Researcher: The target is a CheW-like domain-containing protein from Pseudomonadaceae, and the binder is a nanobody.

Target sequence: MQILVFQLADTAAALPTAVIRQVLPFLQLSRFPAAPPGVAGLMNLHGEAIPVVDVAAMSGAPGARARQDTRILLVDYPLPTSGHRPLGLVVEGVAGVHRISATSRRPAGIRLPDYPWLGDVLETPEGLWLWLDLDRLLSPALAALLFQEAA

Starting nanobody: QVQLQESGGGLVQPGGSLRLSCAASGFSIEDDPMSWVRQAPGEGREWVSDIIIAVDRTYYADSVKGRFTIARDNVKNTLYLLMDSLKSDDTAVYYCARHHLDLATGTVTTYWGQGTQVTVSS

Predicted complex (target, then binder):
Amino acid sequence: MQILVFQLADTAAALPTAVIRQVLPFLQLSRFPAAPPGVAGLMNLHGEAIPVVDVAAMSGAPGARARQDTRILLVDYPLPTSGHRPLGLVVEGVAGVHRISATSRRPAGIRLPDYPWLGDVLETPEGLWLWLDLDRLLSPALAALLFQEAA
Amino acid sequence: QVQLQESGGGLVQPGGSLRLSCAASGFSIEDDPMSWVRQAPGEGREWVSDIIIAVDRTYYADSVKGRFTIARDNVKNTLYLLMDSLKSDDTAVYYCARHHLDLATGTVTTYWGQGTQVTVSS
């Protein structure tokens, strides 16, 4: 499979390109009122307000800086009951695409209960890279807030 | 060069079954989202099913849920659509599609096969 490589707190991290719908420059975002930590804001994409999270901030690191290699990844975030919703991910240090075997992915061996999206790693010839488990990035409460499952 | 070749279409009675195939070359089906899309005579294209092999996700249009199954063989680099309980309104040309993210532009390009005809009539 093909993966996009970026930096997360000075560590290489990866996401499969197949879940990425668009790679956008780091845009100025509208602040989300009363946003939890890790929520970067909203972006307007073709008249649609799309929630954006900062992957480093979600992961307990300093939030992303506006650098040339900082990007917003527009992904299809999977919902357990109703398909998927658009979500922006701010990531730093976008380096490029690599091809890896699916069998390179394994559990990290360190349990991080507050960061379930960081439970896996990729074994590569260059070392261990973090696997960003998109399915676990948003808690159910945070997903409900961001996707506005209003009454 | 990227190529998608559909096969397995034909004439079938209502309630019948078919298996469509999409042989892919020039890329791995594990790398990009893949779709089945159909077009009935005089109609626009209708999305049928998606598969994202890298994260083991499948999606179906409501009109085909429970009757159609998207599947793959990574060794043969081939996508399948298993169609059961076929109805007359399933009559269409069925296309295989590849959705490739081009990182230089940050956008998706869609590649289409030539299509295979499915006809459901008594």

Where is the site?

Modeller: It spans several target strands and a helical stretch around Ala18. The binder's CDR1 meets target Gln2 and Arg99, CDR2 reaches from Val19 to Asp135, and CDR3 lies against Leu4, Ile20, Val23 and Val97. Numbering is sequential along each chain, not an antibody scheme. All structures and outcomes here are computed predictions, not measurements.

Researcher: What happens to the binder with tryptophan in place of Asp31 and methionine in place of Ile52?

Modeller: It ranks far lower. Asp31 in CDR1 forms a salt bridge with target Arg99 and a hydrogen bond to Gln2's backbone, while Ile52 in CDR2 rests on target Ala18. The variant cannot be placed reliably, and neither substitution can be blamed alone.

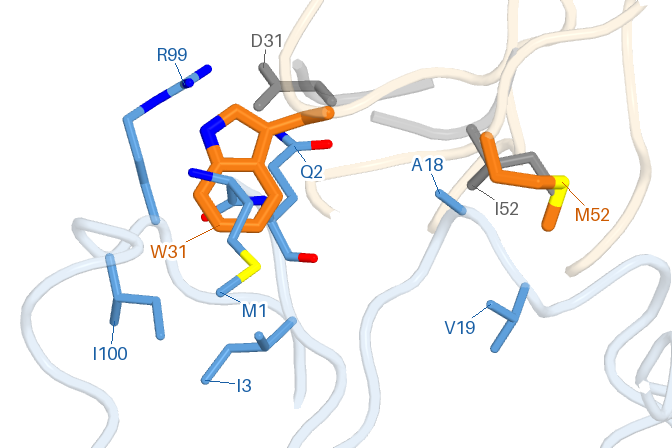
Trp31 and Met52 overlaid on the earlier pose near target Gln2, Ala18 and Arg99, with old side chains gray, new ones orange and target residues blue. Dashes in these pictures mark polar contacts in a single prediction; some don't hold up in repeat predictions, and the text doesn't count them.

Researcher: And tyrosine in place of both Val55 and Val108?

Modeller: The modelled interaction gets much weaker, with no dependable pose. Val55 in CDR2 touches target Val19, and Val108 in CDR3 touches target Arg21. One or both spots may lack room for a ring.

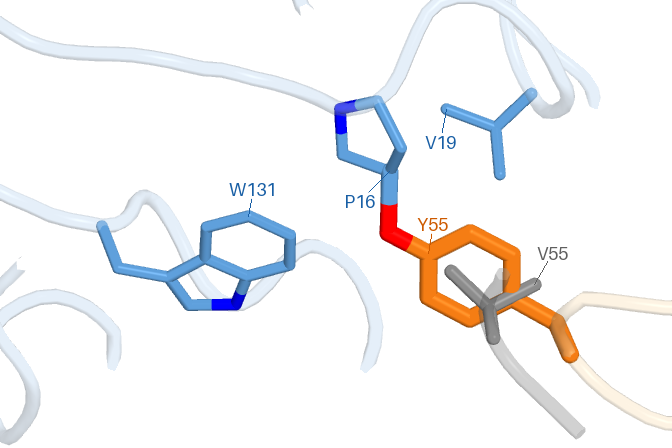
Tyrosine in place of Val55, near target Pro16, Val19 and Trp131.

Researcher: Valine in place of Arg57, with glutamine in place of Gly106?

Modeller: That ranks far lower, and its placement is uncertain. Valine cannot reproduce the salt bridge from Arg57 in CDR2 to target Asp135. Gly106 in CDR3 hydrogen-bonds to target Val23, backbone to backbone, a close approach that glutamine might obstruct.

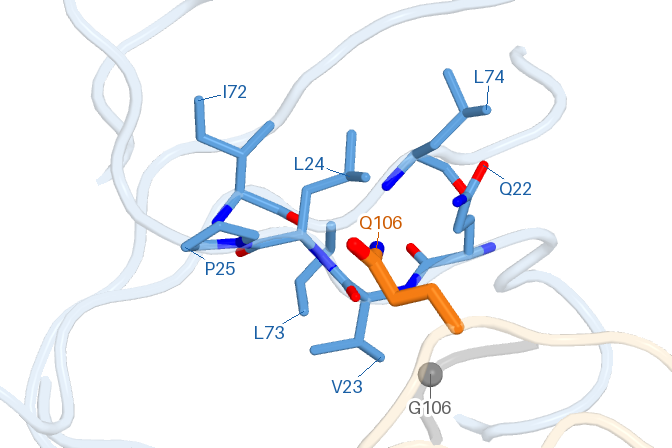
Glutamine in place of Gly106, overlaid on the earlier pose near target Gln22 and Val23.

Researcher: What about tyrosine in place of Leu103 and glutamate in place of Ala104, in CDR3?

Modeller: The modelled interaction gets stronger, so this variant replaces the start as the reference, the design we build on and compare against. Tyr103 keeps leucine's contacts with target Leu4 and Val97 and adds Val94 and Gly96. Binder Tyr59 also gains target Ser82. Position 104 has no steady contact either way, so broader coverage by the ring is a plausible reason, though the substitutions are not separated.

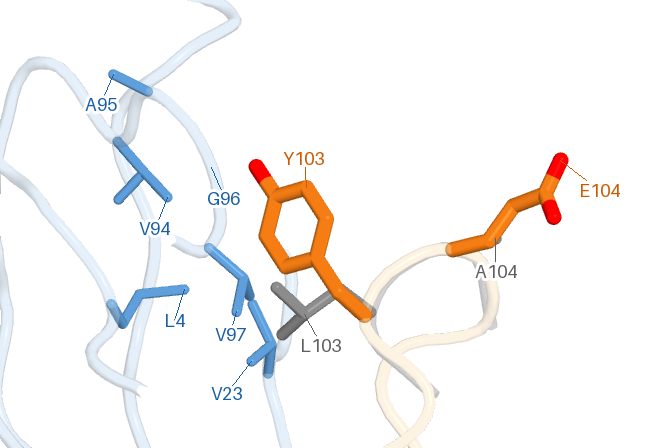
The new Tyr103 and Glu104, with target Leu4, Val94, Gly96 and Val97.

Researcher: Tyrosine in place of Ser28, with serine in place of Gly106?

Modeller: It falls far below the reference. Tyr28 in CDR1 gains contact with target Arg99, and Ser106 still hydrogen-bonds to target Val23's backbone. Contacts appear at target Met1, Gln2 and Pro16, but binder Tyr59, Leu101 and Val108 lose target Ser82, Thr17 and Arg21, respectively. That suggests an unfavorable shift in how the binder sits.

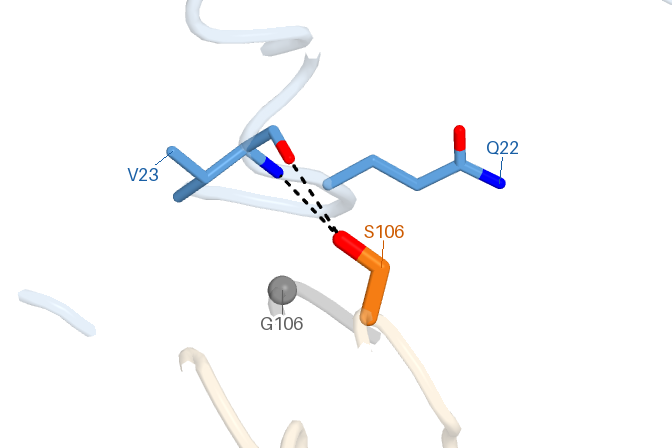
Serine in place of Gly106, beside target Gln22 and Val23.

Researcher: How does glycine in place of Thr107 fare?

Modeller: It ranks lower. This CDR3 threonine only grazes target Gln22, and glycine makes no lasting contact. So small a loss explains little; added loop flexibility may be the cost.

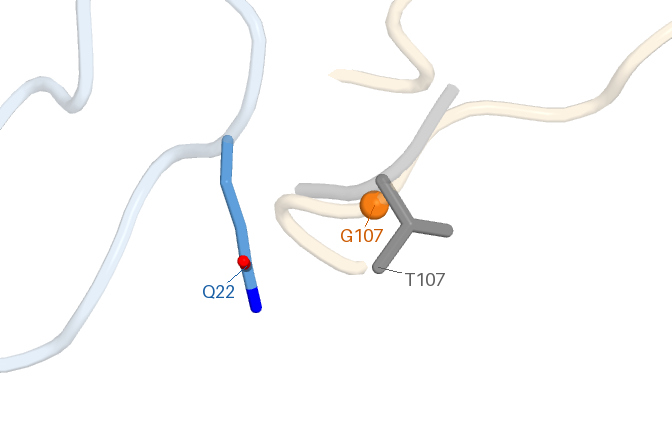
Glycine in place of Thr107, beside target Gln22.

Researcher: And glutamate in place of Pro33, in CDR1?

Modeller: This ranks higher and becomes the reference. Proline rests on target Ala18, whereas glutamate forms a salt bridge with target Arg21, although it sits near the like-charged Asp76. Binder Asp31, Ile52 and Ala54 also gain contacts with target Gln2, Val19 and Pro16, respectively. The benefit could come from the new contacts or simply from removing proline's backbone constraint.

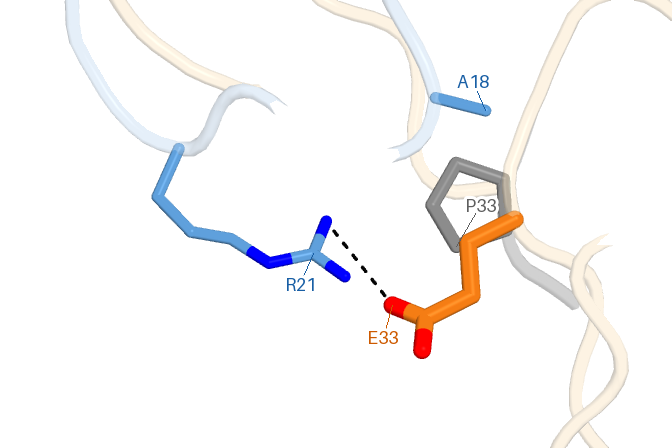
Glutamate in place of Pro33, with target Ala18 and Arg21.

Researcher: On this reference, what does glycine in place of Thr107 do?

Modeller: The modelled interaction gets much weaker, and no reliable pose emerges. Thr107 only brushes target Arg21 and Gln22, yet glycine ranks lower in both backgrounds, which suggests threonine supports the loop's shape.

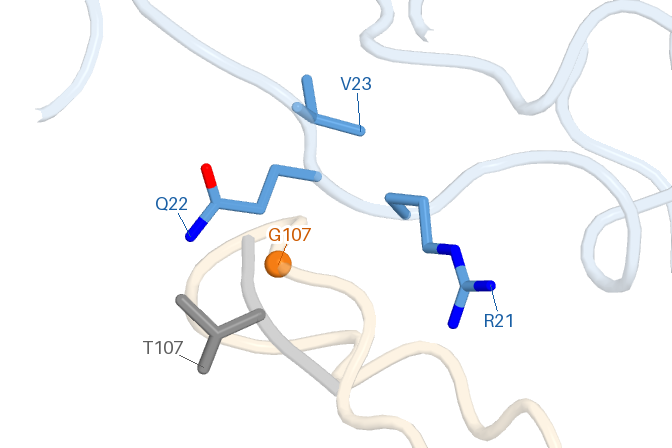
Glycine in place of Thr107, with target Arg21, Gln22 and Val23.

Researcher: Arginine in place of Ser28, with proline in place of Tyr103?

Modeller: The ranking drops sharply, leaving the pose unresolved. In the reference, Ser28 hydrogen-bonds to target Arg99, and Tyr103 covers the patch around target Val97. Arginine might repel Arg99, while proline removes the aromatic ring and could distort CDR3.

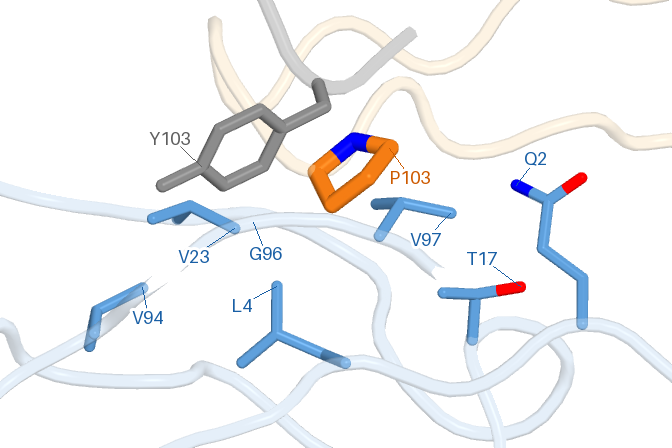
Proline in place of Tyr103, overlaid on the earlier pose near target Leu4, Val94 and Val97.

Researcher: What of threonine in place of Ser28 and proline in place of Glu33?

Modeller: That variant ranks far lower. Thr28 merely skims target Arg99, without serine's hydrogen bond. Pro33 returns to target Ala18, the salt bridge to Arg21 disappears, and binder Ala54 loses target Pro16. This agrees with the earlier comparison at position 33, though threonine may contribute.

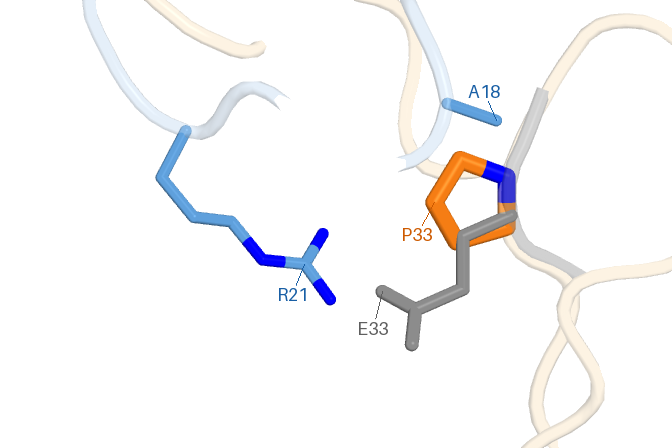
Proline in place of Glu33, with target Ala18 and Arg21.

Researcher: Tryptophan in place of both Asp32 and Leu101?

Modeller: The modelled interaction weakens greatly, with no trustworthy placement. Asp32 in CDR1 hardly reaches target Ala18, but Leu101 in CDR3 nestles against target Thr17, Ile20 and Val23. Tryptophan may be too bulky at either position.

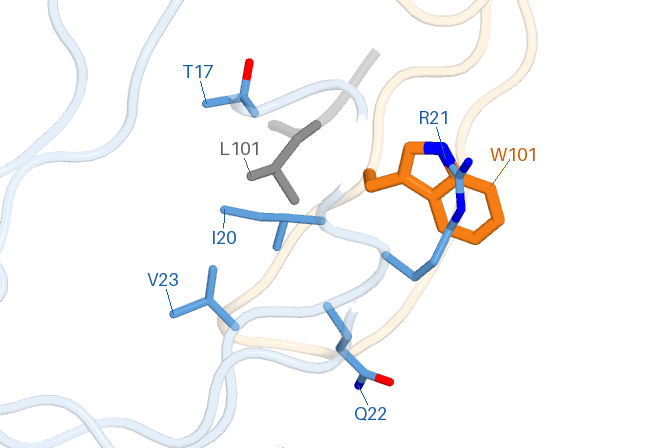
Tryptophan in place of Leu101, overlaid on the earlier pose near target Thr17, Ile20 and Val23.

Researcher: Glutamine in place of Ser28, with tyrosine in place of Asp31?

Modeller: It ranks lower. Gln28 loses the hydrogen bond to target Arg99. Tyr31 lies against target Met1, Gln2 and Arg99, but lacks aspartate's salt bridge and its hydrogen bond to Gln2's backbone. Packing apparently does not make up for these polar links.

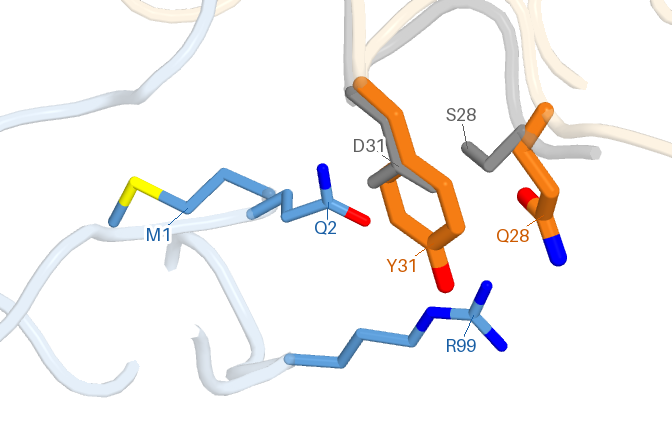
The new Gln28 and Tyr31, with target Met1, Gln2 and Arg99.

Researcher: And proline in place of Glu33, with isoleucine in place of Tyr103?

Modeller: A much weaker modelled interaction results. Pro33 touches target Ala18 and Arg21 without a salt bridge, and binder Ile52 and Ala54 lose target Val19 and Pro16. Ile103 reaches only target Leu4 and Val97, as leucine does. Both substitutions may contribute.

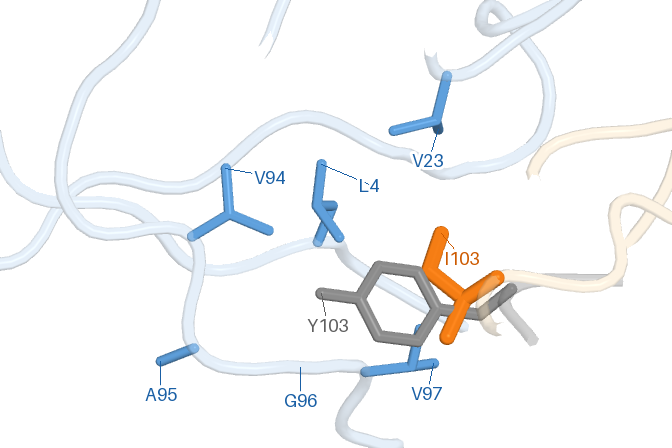
Isoleucine in place of Tyr103, with target Leu4, Val94, Gly96 and Val97.

Researcher: What about arginine in place of Glu33 and isoleucine in place of Thr110?

Modeller: The variant ranks higher, and both substitutions enter the reference. Arg33 only lightly touches target Ala18 and Asp76, the salt bridge to Arg21 is gone, and binder Arg57 loses target Pro78. Position 110 in CDR3 has no steady contact before or after. Relief of repulsion near Asp76 might help, but the contacts do not clearly explain the gain.

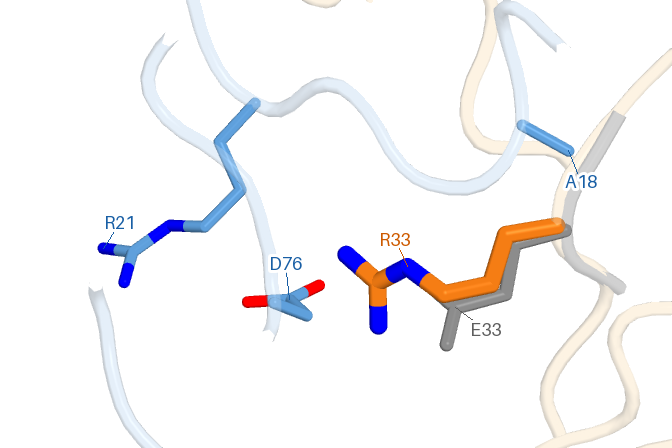
Arginine in place of Glu33, with target Ala18, Arg21 and Asp76.

Researcher: Asparagine in place of Tyr103?

Modeller: The modelled interaction gets weaker. Asn103 keeps target Val97 but loses Leu4, Val94 and Gly96. This single substitution suggests that the largely nonpolar patch suits a broad ring better than a small amide.

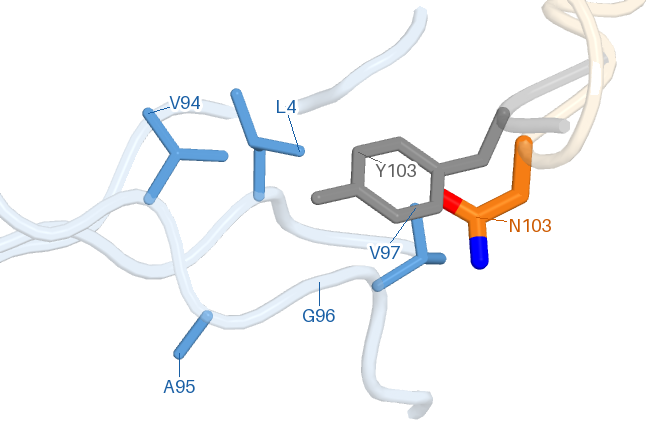
Asparagine in place of Tyr103, with target Leu4, Val94, Gly96 and Val97.

Researcher: Which design ranks highest overall?

Modeller: The one carrying Arg33, Tyr103, Glu104 and Ile110. It ranks far above the start, and its interface is predicted with confidence.

Its sequence: QVQLQESGGGLVQPGGSLRLSCAASGFSIEDDRMSWVRQAPGEGREWVSDIIIAVDRTYYADSVKGRFTIARDNVKNTLYLLMDSLKSDDTAVYYCARHHLDYETGTVTIYWGQGTQVTVSS

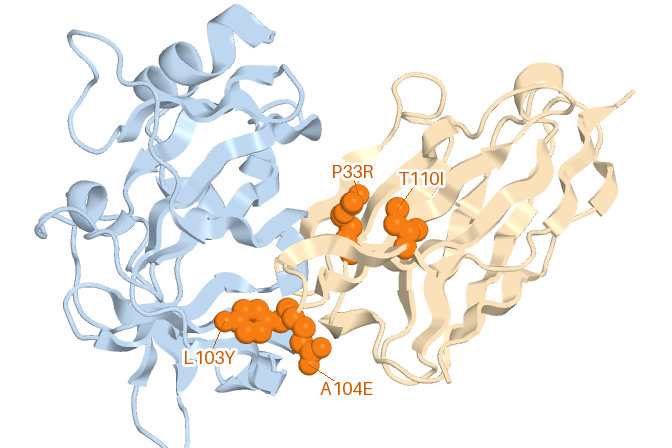
The final complex, with the target pale blue, the binder pale orange and side chains that differ from the start as orange spheres.

Researcher: So what does this target want from a binder?

Modeller: In CDR3, the predictions favor tyrosine at 103, spread across target Leu4, Val94, Gly96 and Val97. They also favor keeping medium-sized nonpolar Leu101 and Val108, Gly106 against target Val23's backbone, and Thr107 beside it.

In CDR1, they favor short, polar Ser28 and Asp31 facing target Arg99. At 33, glutamate outranks proline, yet the top design carries arginine, so the salt bridge to target Arg21 appears dispensable. CDR2 retains compact nonpolar Ile52, Ala54 and Val55 around target Pro16, Ala18 and Val19, with Arg57 paired to target Asp135 and Tyr59 on target Ser82 to His84.

The predictions disfavor proline at 33, asparagine at 103 and glycine at 107. Larger side chains at 28, 31, 32, 55, 101, 106 and 108 also look risky, though that evidence comes only from paired substitutions.